Designing an antibody Fv against a BolA family transcriptional regulator

The target is a BolA family transcriptional regulator from Pseudomonadota; the chain shown may be one domain of it.

Target sequence: MNIAQFLKDKFPDAEISADGADCSTRLLIVSSHFEGLPTLARHRLVMSSLKEQFQSGEVHALSLETKTPSEIS

Starting antibody Fv, heavy chain (HC) and light chain (LC), each numbered sequentially: VH: EVQLLESGGGLVQPGGSLRLSCAASGFTFSNFHMAWVRQAPGKGLEWVSRIFAFIDVTHYADSVKGRFTISRDNSKNTLYLQMNSLRAEDTAVYYCAGEELERIGGGLQYEDEGYQHWGQGTLVTVSS VL: DIQMTQSPSSLSASVGDRVTITCRASQSISSYLAWYQQKPGKAPKLLIYKASTLQTGVPSRFSGSGSGTEFSLTISGLQPDDFATYYCQQTSSSPWTFGQGTKVEIK

Co-folded model of the target and the binder:
């Protein structure tokens, strides 16, 4: 599956950079939805949106980095 | 230092129930995928169940589906296995096992690498 | 379910020998394979993950190779401490099945 497109549909305001293949994906996600959240809470939001894909094994591995727009400027 | 300590094993009759606990210390428990692996006397390892870090995702071996329930309480750093409708073939040492998520640069890696940490096991004997 | 078949079931070797244990998956698991060592009365210990990556603290005489359906664990220069049973485990998909084990006996 295309994890970046799936997440873009779930988080349309997010800026998502993806690298990798074969159900193993490295993501950088930039979103204002992460403001005020510590890193693990941001990761929980992203992983929760992929819950069914982790359950089925469609997503096997994920490397995740999360930023707010202010953290990248 | 990571430590996992299982408890709650014992002798139980067929059809009975037990609840196993695994107390964790020396690490941030909520960052670990946790699992139960069992070993019947004189036999090999059998994966039983797994619960993900962060999300409510659980998996079970077919041999225990519908009878066993894995759960965790991150506030108590404890993993559980509720075992119902026990059968003689459930007789085994039950190990608690944990998979630490790997940090890569500014991110965190969520992938299945294997269990780096194991308890010493608790024996469950199911016999009349 | 992905079935994992180890060979041999047991072997005997002398200190200093090179031994190789193989593990075959019933379908491709890419490189998602782990190797464990278990000594009698003890919990398993992770040796290798992702087929070839050595776990921290494991001696360099242990090495892993393979991808797809065929994998091997090699011990170069067998030591007395290596007397144990070795298990492979596929880590690709649920259920995360183990091989049946290989017992290594030191002559």
């Amino acid at each position: 599956m295309n994890i970046a497109q799936f997440l873009k549909d779930k988080f349309p305001d997010a800026e998502i950079s993806a690298d990798g293949a074969d159900c193993s994906t490295r993501l950088l996600i930039v979103s204002s939805h992460f403001e005020g959240l510590p890193t693990l809470a941001r990761h929980r939001l992203v992983m929760s949106s992929l819950k069914e894909q982790f359950q089925s094994g469609e997503v096997h591995a994920l490397s995740l980095e999360t930023k707010t727009p202010s953290e990248i400027s | 230092e990571v430590q996992l300590l299982e408890s709650g094993g014992g002798l139980v009759q067929p059809g009975g129930s037990l609840r196993l606990s695994c107390a964790a210390s020396g690490f941030t428990f909520s960052n670990f995928h946790m699992a139960w692996v069992r070993q019947a006397p004189g036999k090999g390892l059998e994966w039983v169940s797994r619960i993900f870090a962060f999300i409510d995702v659980t998996h079970y071996a077919d041999s225990v589906k519908g009878r066993f329930t894995i759960s965790r309480d991150n506030s108590k750093n404890t993993l559980y296995l509720q075992m119902n409708s026990l059968r003689a073939e459930d007789t085994a040492v039950y190990y608690c096992a944990g998979e630490e998520l790997e940090r890569i640069g500014g991110g965190l890696q969520y992938e299945d690498e294997g269990y780096q940490h194991w308890g010493q096991g608790t024996l469950v004997t199911v016999s009349s | 379910d992905i079935q994992m078949t180890q060979s041999p079931s047991s072997l005997s070797a002398s200190v200093g020998d090179r031994v190789t244990i193989t593990c075959r998956a019933s379908q491709s698991i890419s490189s998602y394979l782990a190797w464990y060592q278990q000594k009698p009365g003890k919990a398993p210990k992770l040796l290798i993950y992702k087929a070839s990556t050595l776990q921290t603290g494991v001696p360099s005489r242990f090495s892993g190779s393979g991808s797809g359906t065929e994998f091997s664990l090699t011990i170069s220069g067998l030591q007395p401490d290596d007397f144990a049973t070795y298990y492979c485990q596929q880590t690709s998909s649920s259920p995360w099945t183990f091989g049946q084990g290989t017992k290594v006996e030191i002559k």

All structures and binding outcomes described here were computed, not measured in a laboratory.

1. Taken together, the swaps in the HC Phe52→Ile/Asp56→Lys/Val57→Trp/Gly107→Arg candidate were predicted to make it bind less tightly than the starting design, which stayed the working design. Three of these positions sit in CDR-H2, where Phe52 packed against target Phe54, Asp56 formed a salt bridge with target Lys51, and Val57 lay against target Lys51 and Gln55. Gly107, in CDR-H3, made only light contact with target Leu64 and Glu65. The candidate's own pose was too uncertain to read. One likely problem is charge: Lys56 would put a positive side chain near the positive Lys51.

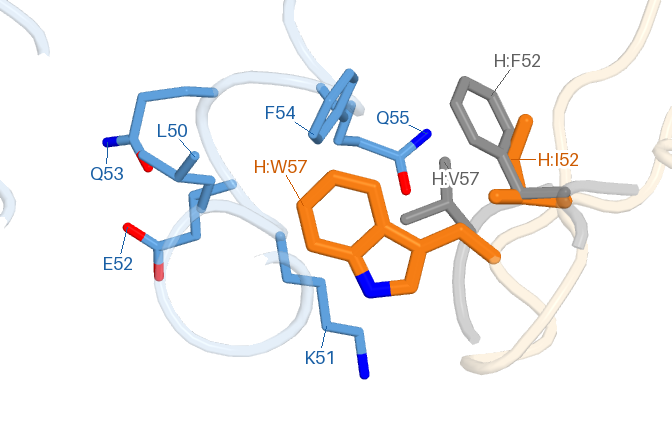
Close-up of HC Val57→Trp and Phe52→Ile near target Lys51, Phe54 and Gln55, with the old side chains gray, the new ones orange and the target blue; the variant is laid onto the earlier design's pose. Here and below, any dashes link polar atoms that lie close in one sampled model; the text goes by what most predictions agree on, which may be fewer bonds.

2. Once HC Gln109→Ser was made, the binder was predicted to grip the target more tightly than the working design did, so the swap was carried forward. Residue 109 is in CDR-H3. Both the long glutamine and the short serine touched target Leu62 and Ser63 only lightly, and HC Ile55 lost its packing on target Phe54. The contacts do not explain the gain.

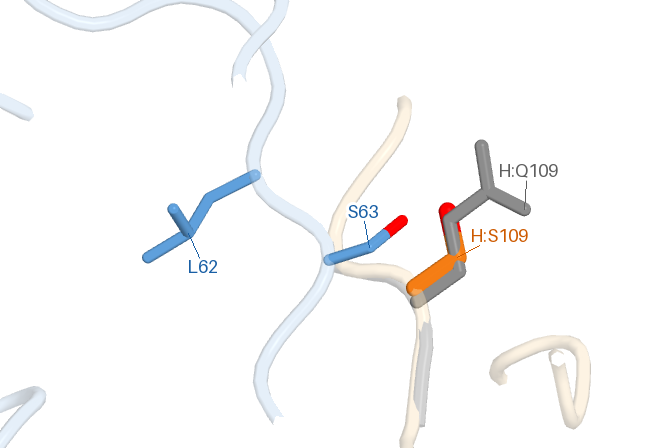
Close-up of HC Gln109→Ser beside target Leu62 and Ser63.

3. Binding was evaluated for HC Ile55→Val, which was predicted to hurt it, and isoleucine was kept. In the working design this CDR-H2 side chain packed on target Met47. Valine is also greasy but slightly smaller, so it may have covered less of the methionine. No dependable pose was available to confirm that.

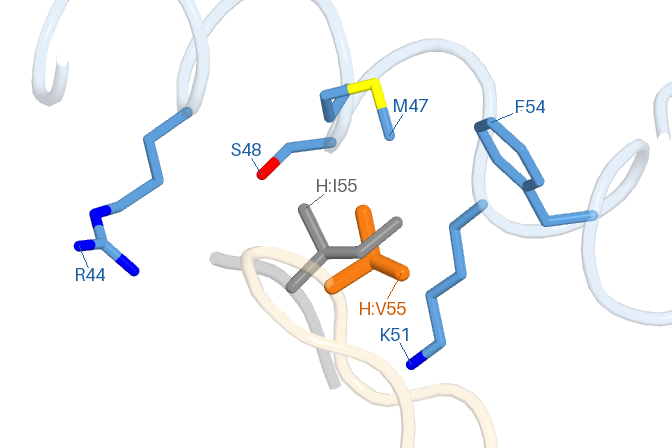
Close-up of HC Ile55→Val near target Met47, Lys51 and Phe54.

4. Taken together, the swaps in the HC Asp56→Tyr/Tyr110→Glu candidate were predicted to make it bind far less tightly than the working design, which was left unchanged. Asp56 was only lightly touching target Lys51. Tyr110, in CDR-H3, was doing much more: its side chain hydrogen-bonded to target His43 and packed on Met47, Leu62 and Leu64, while its backbone paired with that of Leu62. Glutamate has no aromatic ring and carries a charge, a poor match for those greasy neighbors. That may account for part of the loss, though the two swaps were not separated and the new pose was unreliable.

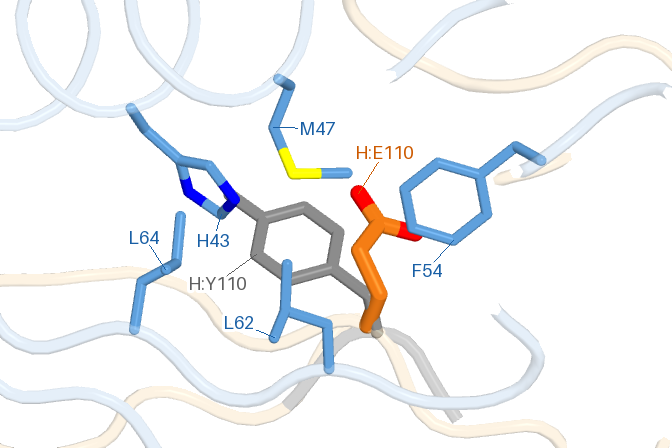
Close-up of HC Tyr110→Glu near target His43, Met47, Leu62 and Leu64.

5. Once HC Ile55→His/Leu108→Phe/Ser109→Thr and LC Ser92→Thr were made, the binder was predicted to grip the target far more loosely than the working design did, and none was kept. Ile55 had packed on target Met47. Leu108 had packed on His43 and shared a backbone hydrogen bond with Leu64. Ser109 had grazed Leu62 and Ser63, and the backbone of LC Ser92, in CDR-L3, had hydrogen-bonded to His60. The candidate's pose could not be trusted. Placing a polar histidine where isoleucine met Met47 may have contributed, but the blame cannot be divided among four swaps.

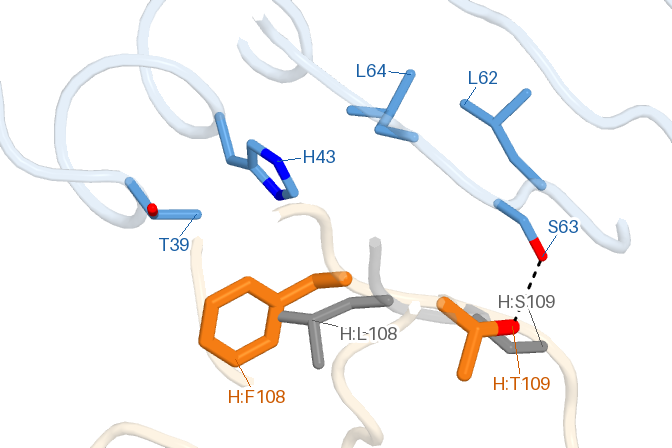
Close-up of HC Leu108→Phe and Ser109→Thr near target His43, Leu62, Ser63 and Leu64.

6. Binding was evaluated for HC Thr58→Tyr/Leu108→Ile, which was predicted to help it, and both swaps entered the working design. At position 58, in CDR-H2, the binder's backbone kept its hydrogen bond to target Gln55. At 108, isoleucine kept leucine's packing on target His43 and its backbone pairing with Leu64. HC Tyr110 lost its packing on Leu62. These contacts do not explain the improvement, nor show which swap mattered.

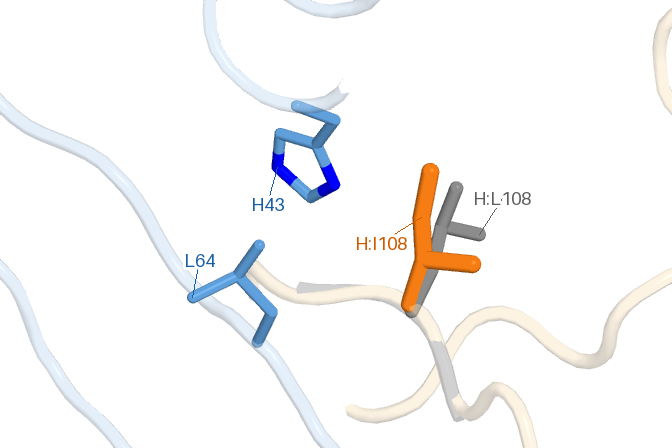
Close-up of HC Leu108→Ile beside target His43 and Leu64.

7. Taken together, the swaps in the HC Phe54→Trp/Ile55→Val/Asp56→Glu/Glu111→Gln candidate were predicted to make it bind far less tightly than the working design, which stood. Before the change, Phe54 packed on target Leu40, Ile55 on Met47 and Phe54, and Glu111 on Ala61, while Asp56 lightly touched Lys51 and Gln55. No trustworthy pose showed what replaced these contacts. Valine at 55 had already been predicted to weaken an earlier working design, so it may have contributed here; the other three swaps cannot be judged separately.

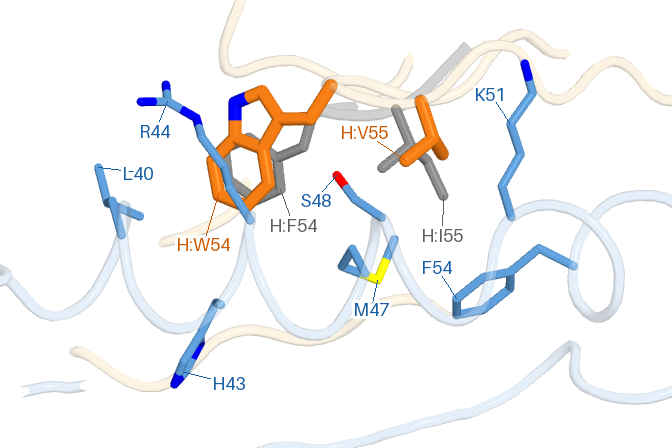
Close-up of HC Phe54→Trp and Ile55→Val near target Leu40, His43, Met47 and Phe54.

8. Once HC Phe54→Leu was made, the binder was predicted to grip the target far more tightly than the working design did, and leucine was carried forward. The phenylalanine had packed only on target Leu40. Leucine packed on Leu40, His43 and Arg44, and neighboring HC Phe52 gained a contact with Met47. A smaller, still greasy side chain probably suits this helical surface better than a bulky ring.

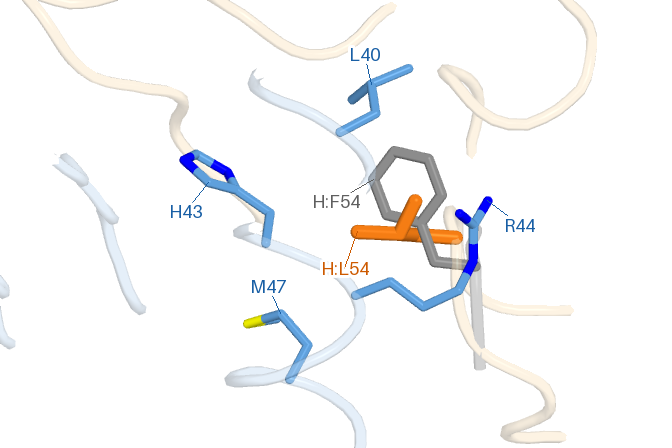
Close-up of HC Phe54→Leu near target Leu40, His43, Arg44 and Met47.

9. Binding was evaluated for HC His59→Leu, which was predicted to hurt it, and histidine stayed. This CDR-H2 side chain had hydrogen-bonded to the backbone of target Gln55 and packed on the same residue. Leucine only brushed it. HC Ile55 gained packing on target Phe54, but HC Phe52 lost Met47. The likely cost is the hydrogen bond, which leucine's side chain cannot make.

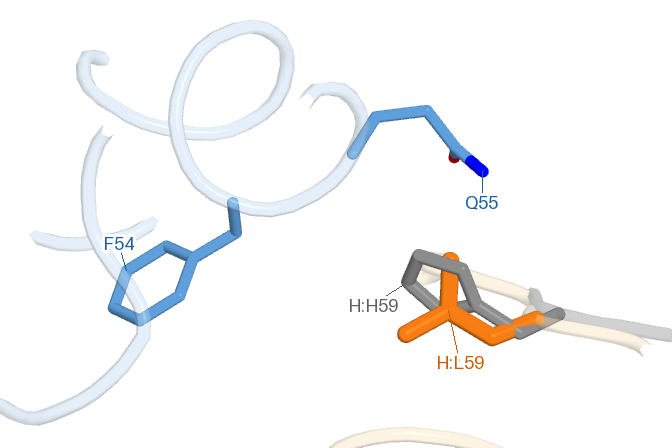
Close-up of HC His59→Leu near target Phe54 and Gln55.

10. Taken together, the swaps in the HC Ser109→Phe/Tyr110→His candidate were predicted to make it bind far less tightly than the working design, so neither was kept. Phe109 packed on target Ser63, where serine had barely reached. His110 kept the backbone bond to Leu62 and packed on Phe54, but lost tyrosine's hydrogen bond to His43 and its packing on His43 and Met47. HC Glu111 also lost Ala61. Histidine's smaller ring may simply have covered less of the surface.

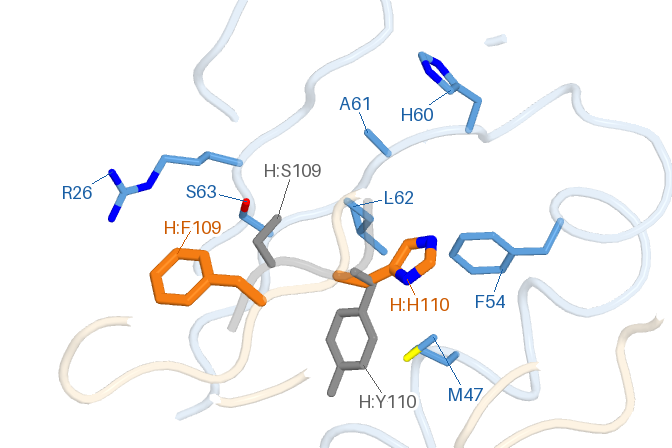
Close-up of HC Tyr110→His and Ser109→Phe near target Met47, Phe54, Leu62 and Ser63.

11. Once LC Tyr32→Phe was made, the binder was predicted to grip the target about as tightly as the working design did, and tyrosine was retained. In CDR-L1, Tyr32 had hydrogen-bonded to target Ser24 and packed on His60. Phenylalanine lacks the hydroxyl, so that bond went, but it packed on both His60 and Ala61. The added packing may have offset the loss.

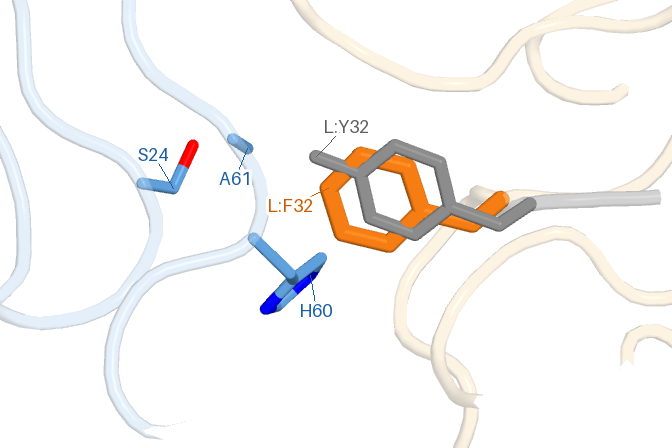
Close-up of LC Tyr32→Phe near target Ser24, His60 and Ala61.

12. Binding was evaluated for HC Tyr110→Trp with LC Tyr32→Ser, which was predicted to hurt it badly, and the working design was unchanged. Trp110 kept the hydrogen bond to target His43, the packing on Met47 and the backbone bond to Leu62, and added packing on Leu62, but no longer packed on His43. LC Ser32 made no lasting contact. HC His59 gained a hydrogen bond to the backbone of target Phe54, while HC Phe52 lost Met47 and HC Leu54 lost His43 and Arg44. Serine has no ring to cover His60, a plausible part of the loss.

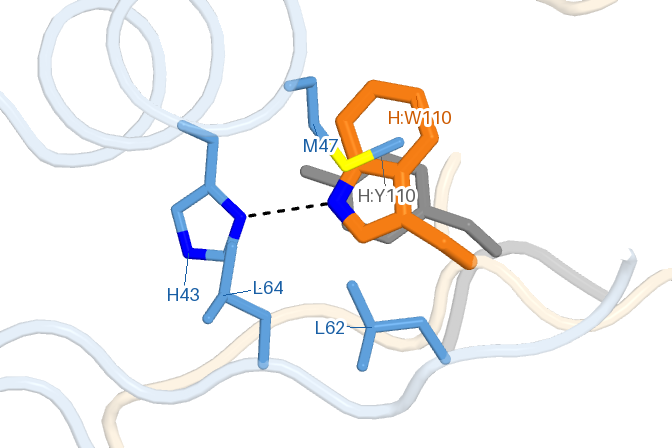
Close-up of HC Tyr110→Trp near target His43, Met47, Leu62 and Leu64.

13. Taken together, the swaps in the HC Phe52→Ile/Ile55→Leu/Ile108→Pro/Tyr110→Leu candidate were predicted to make it bind far less tightly than the working design, which remained in place. Phe52 had packed on target Met47 and Phe54, Ile55 on Met47, and Ile108 on His43 alongside its backbone bond to Leu64. Tyr110 had held His43, Met47 and Leu62. The new pose was not reliable. Leucine at 110 cannot replace tyrosine's side-chain hydrogen bond to His43, which may be one of several losses.

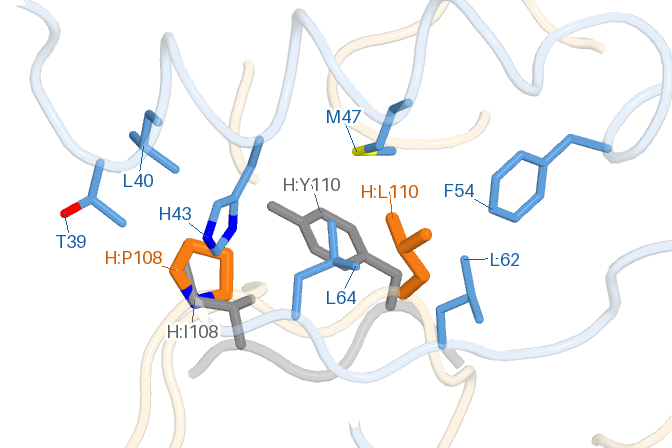
Close-up of HC Tyr110→Leu and Ile108→Pro near target His43, Met47, Leu62 and Leu64.

14. Once HC Gly106→Val was made, the binder was predicted to grip the target more loosely than the working design did, and glycine was kept. This CDR-H3 glycine barely met target Glu65, whereas valine packed on it. A greasy side chain gains little from a charged partner, but the contacts alone do not explain why binding should worsen.

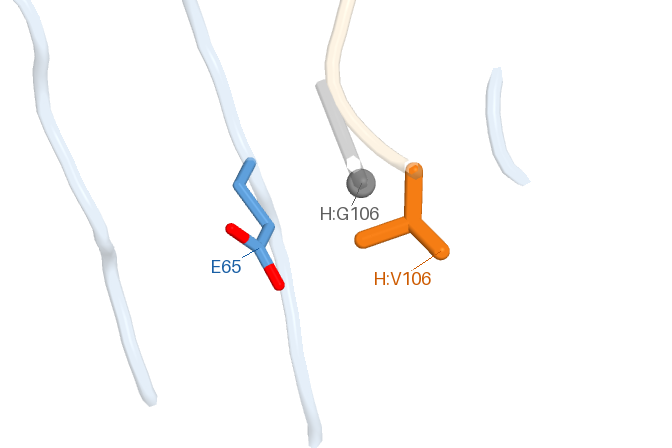
Close-up of HC Gly106→Val beside target Glu65.

15. Binding was evaluated for HC Phe52→Tyr/Gly107→Asn/Ile108→Phe/Tyr110→Trp, which was predicted to hurt it badly, and all four were dropped. Many contacts were gained: Asn107 hydrogen-bonded to target His43 and the backbone of Thr66 and packed on Glu65, Phe108 packed on Thr39, Leu40 and His43, and Trp110 added Leu62 to tyrosine's contacts. Yet Tyr52 lost Met47, HC Leu54 lost His43, and residue 108 lost its backbone bond to Leu64. That last loss may have outweighed some of the gains.

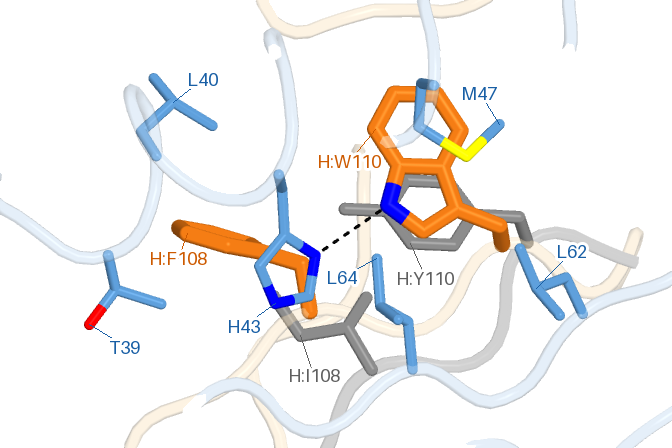
Close-up of HC Tyr110→Trp and Ile108→Phe near target Leu40, His43, Leu62 and Leu64.

16. Taken together, the swaps in the HC Tyr58→Thr/Gly107→Ala/Ser109→Gln and LC Tyr32→Phe candidate were predicted to make it bind more tightly than the working design, and all four were adopted. Thr58 kept the backbone bond to target Gln55. Ala107 packed on Glu65, and Gln109 hydrogen-bonded to Ser63 and packed on it, where serine had only grazed it. LC Phe32 lost the bond to Ser24 but still packed on His60. HC Ile55 gained Lys51 and HC Tyr110 gained Leu62. Glutamine's longer polar side chain may have helped by reaching Ser63, but the swaps were not isolated.

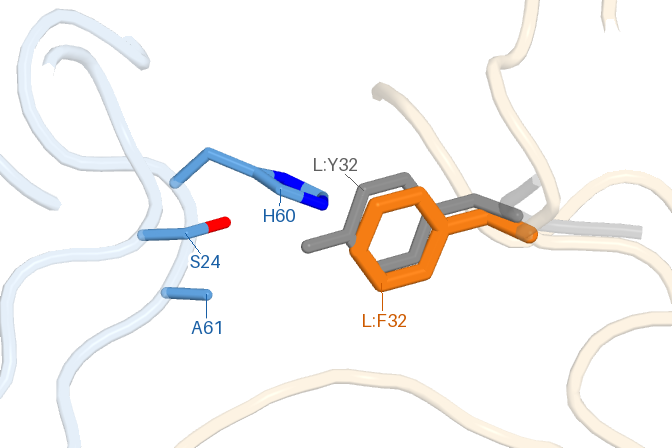
Close-up of LC Tyr32→Phe near target Ser24, His60 and Ala61.

This last candidate was the overall best, predicted to bind far more tightly than the starting design. It differs from the start by HC Phe54→Leu, Gly107→Ala and Leu108→Ile, and LC Tyr32→Phe.

Final design: VH: EVQLLESGGGLVQPGGSLRLSCAASGFTFSNFHMAWVRQAPGKGLEWVSRIFALIDVTHYADSVKGRFTISRDNSKNTLYLQMNSLRAEDTAVYYCAGEELERIGGAIQYEDEGYQHWGQGTLVTVSS VL: DIQMTQSPSSLSASVGDRVTITCRASQSISSFLAWYQQKPGKAPKLLIYKASTLQTGVPSRFSGSGSGTEFSLTISGLQPDDFATYYCQQTSSSPWTFGQGTKVEIK

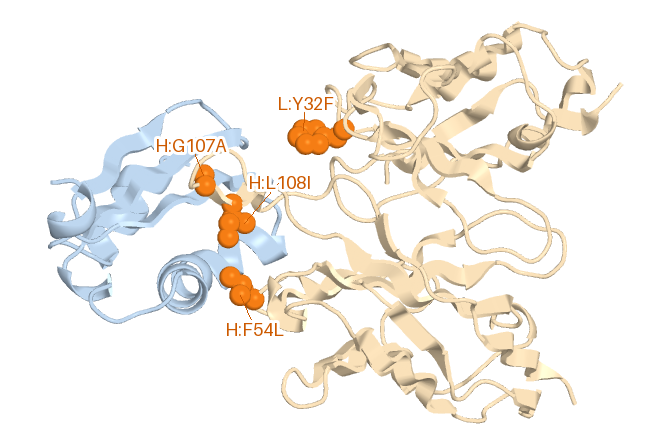
The whole final complex, with the target pale blue, the binder pale orange and the side chains that differ from the start shown as orange spheres.

What this target wants from a binder

The predictions favor a greasy CDR-H2 set against the target's helices. Leucine at HC 54 has the clearest support, meeting His43 and Arg44 in the final model. Isoleucine at 55 suits Met47, and even valine was predicted to be worse. Phenylalanine at 52 is worth keeping, though its replacements were only tried alongside other swaps. At 59, the predictions favor histidine, whose side chain can bond to the backbone of Gln55.

In CDR-H3, tyrosine at 110 is the anchor, combining an aromatic ring with a hydrogen bond to His43. Every replacement tried there was predicted to do far worse, always in company with other swaps. A branched greasy residue at 108 that keeps the backbone bond to Leu64 also looks sound. Glycine is favored at 106.

Some positions are less settled. Serine and glutamine at 109 each appeared in a predicted improvement, as did tyrosine and threonine at 58. Alanine at 107 came in only with other swaps. On the light chain, an aromatic residue at 32 covers His60, and tyrosine and phenylalanine looked equivalent when compared directly.

The predictions advise against trading the tyrosine at 110 for a charged or smaller side chain, and against removing the greasy contact at 55. Positive charge near Lys51 is also best avoided, though that rests on chemistry and one combined candidate. Extra contacts alone are no guarantee of tighter predicted binding.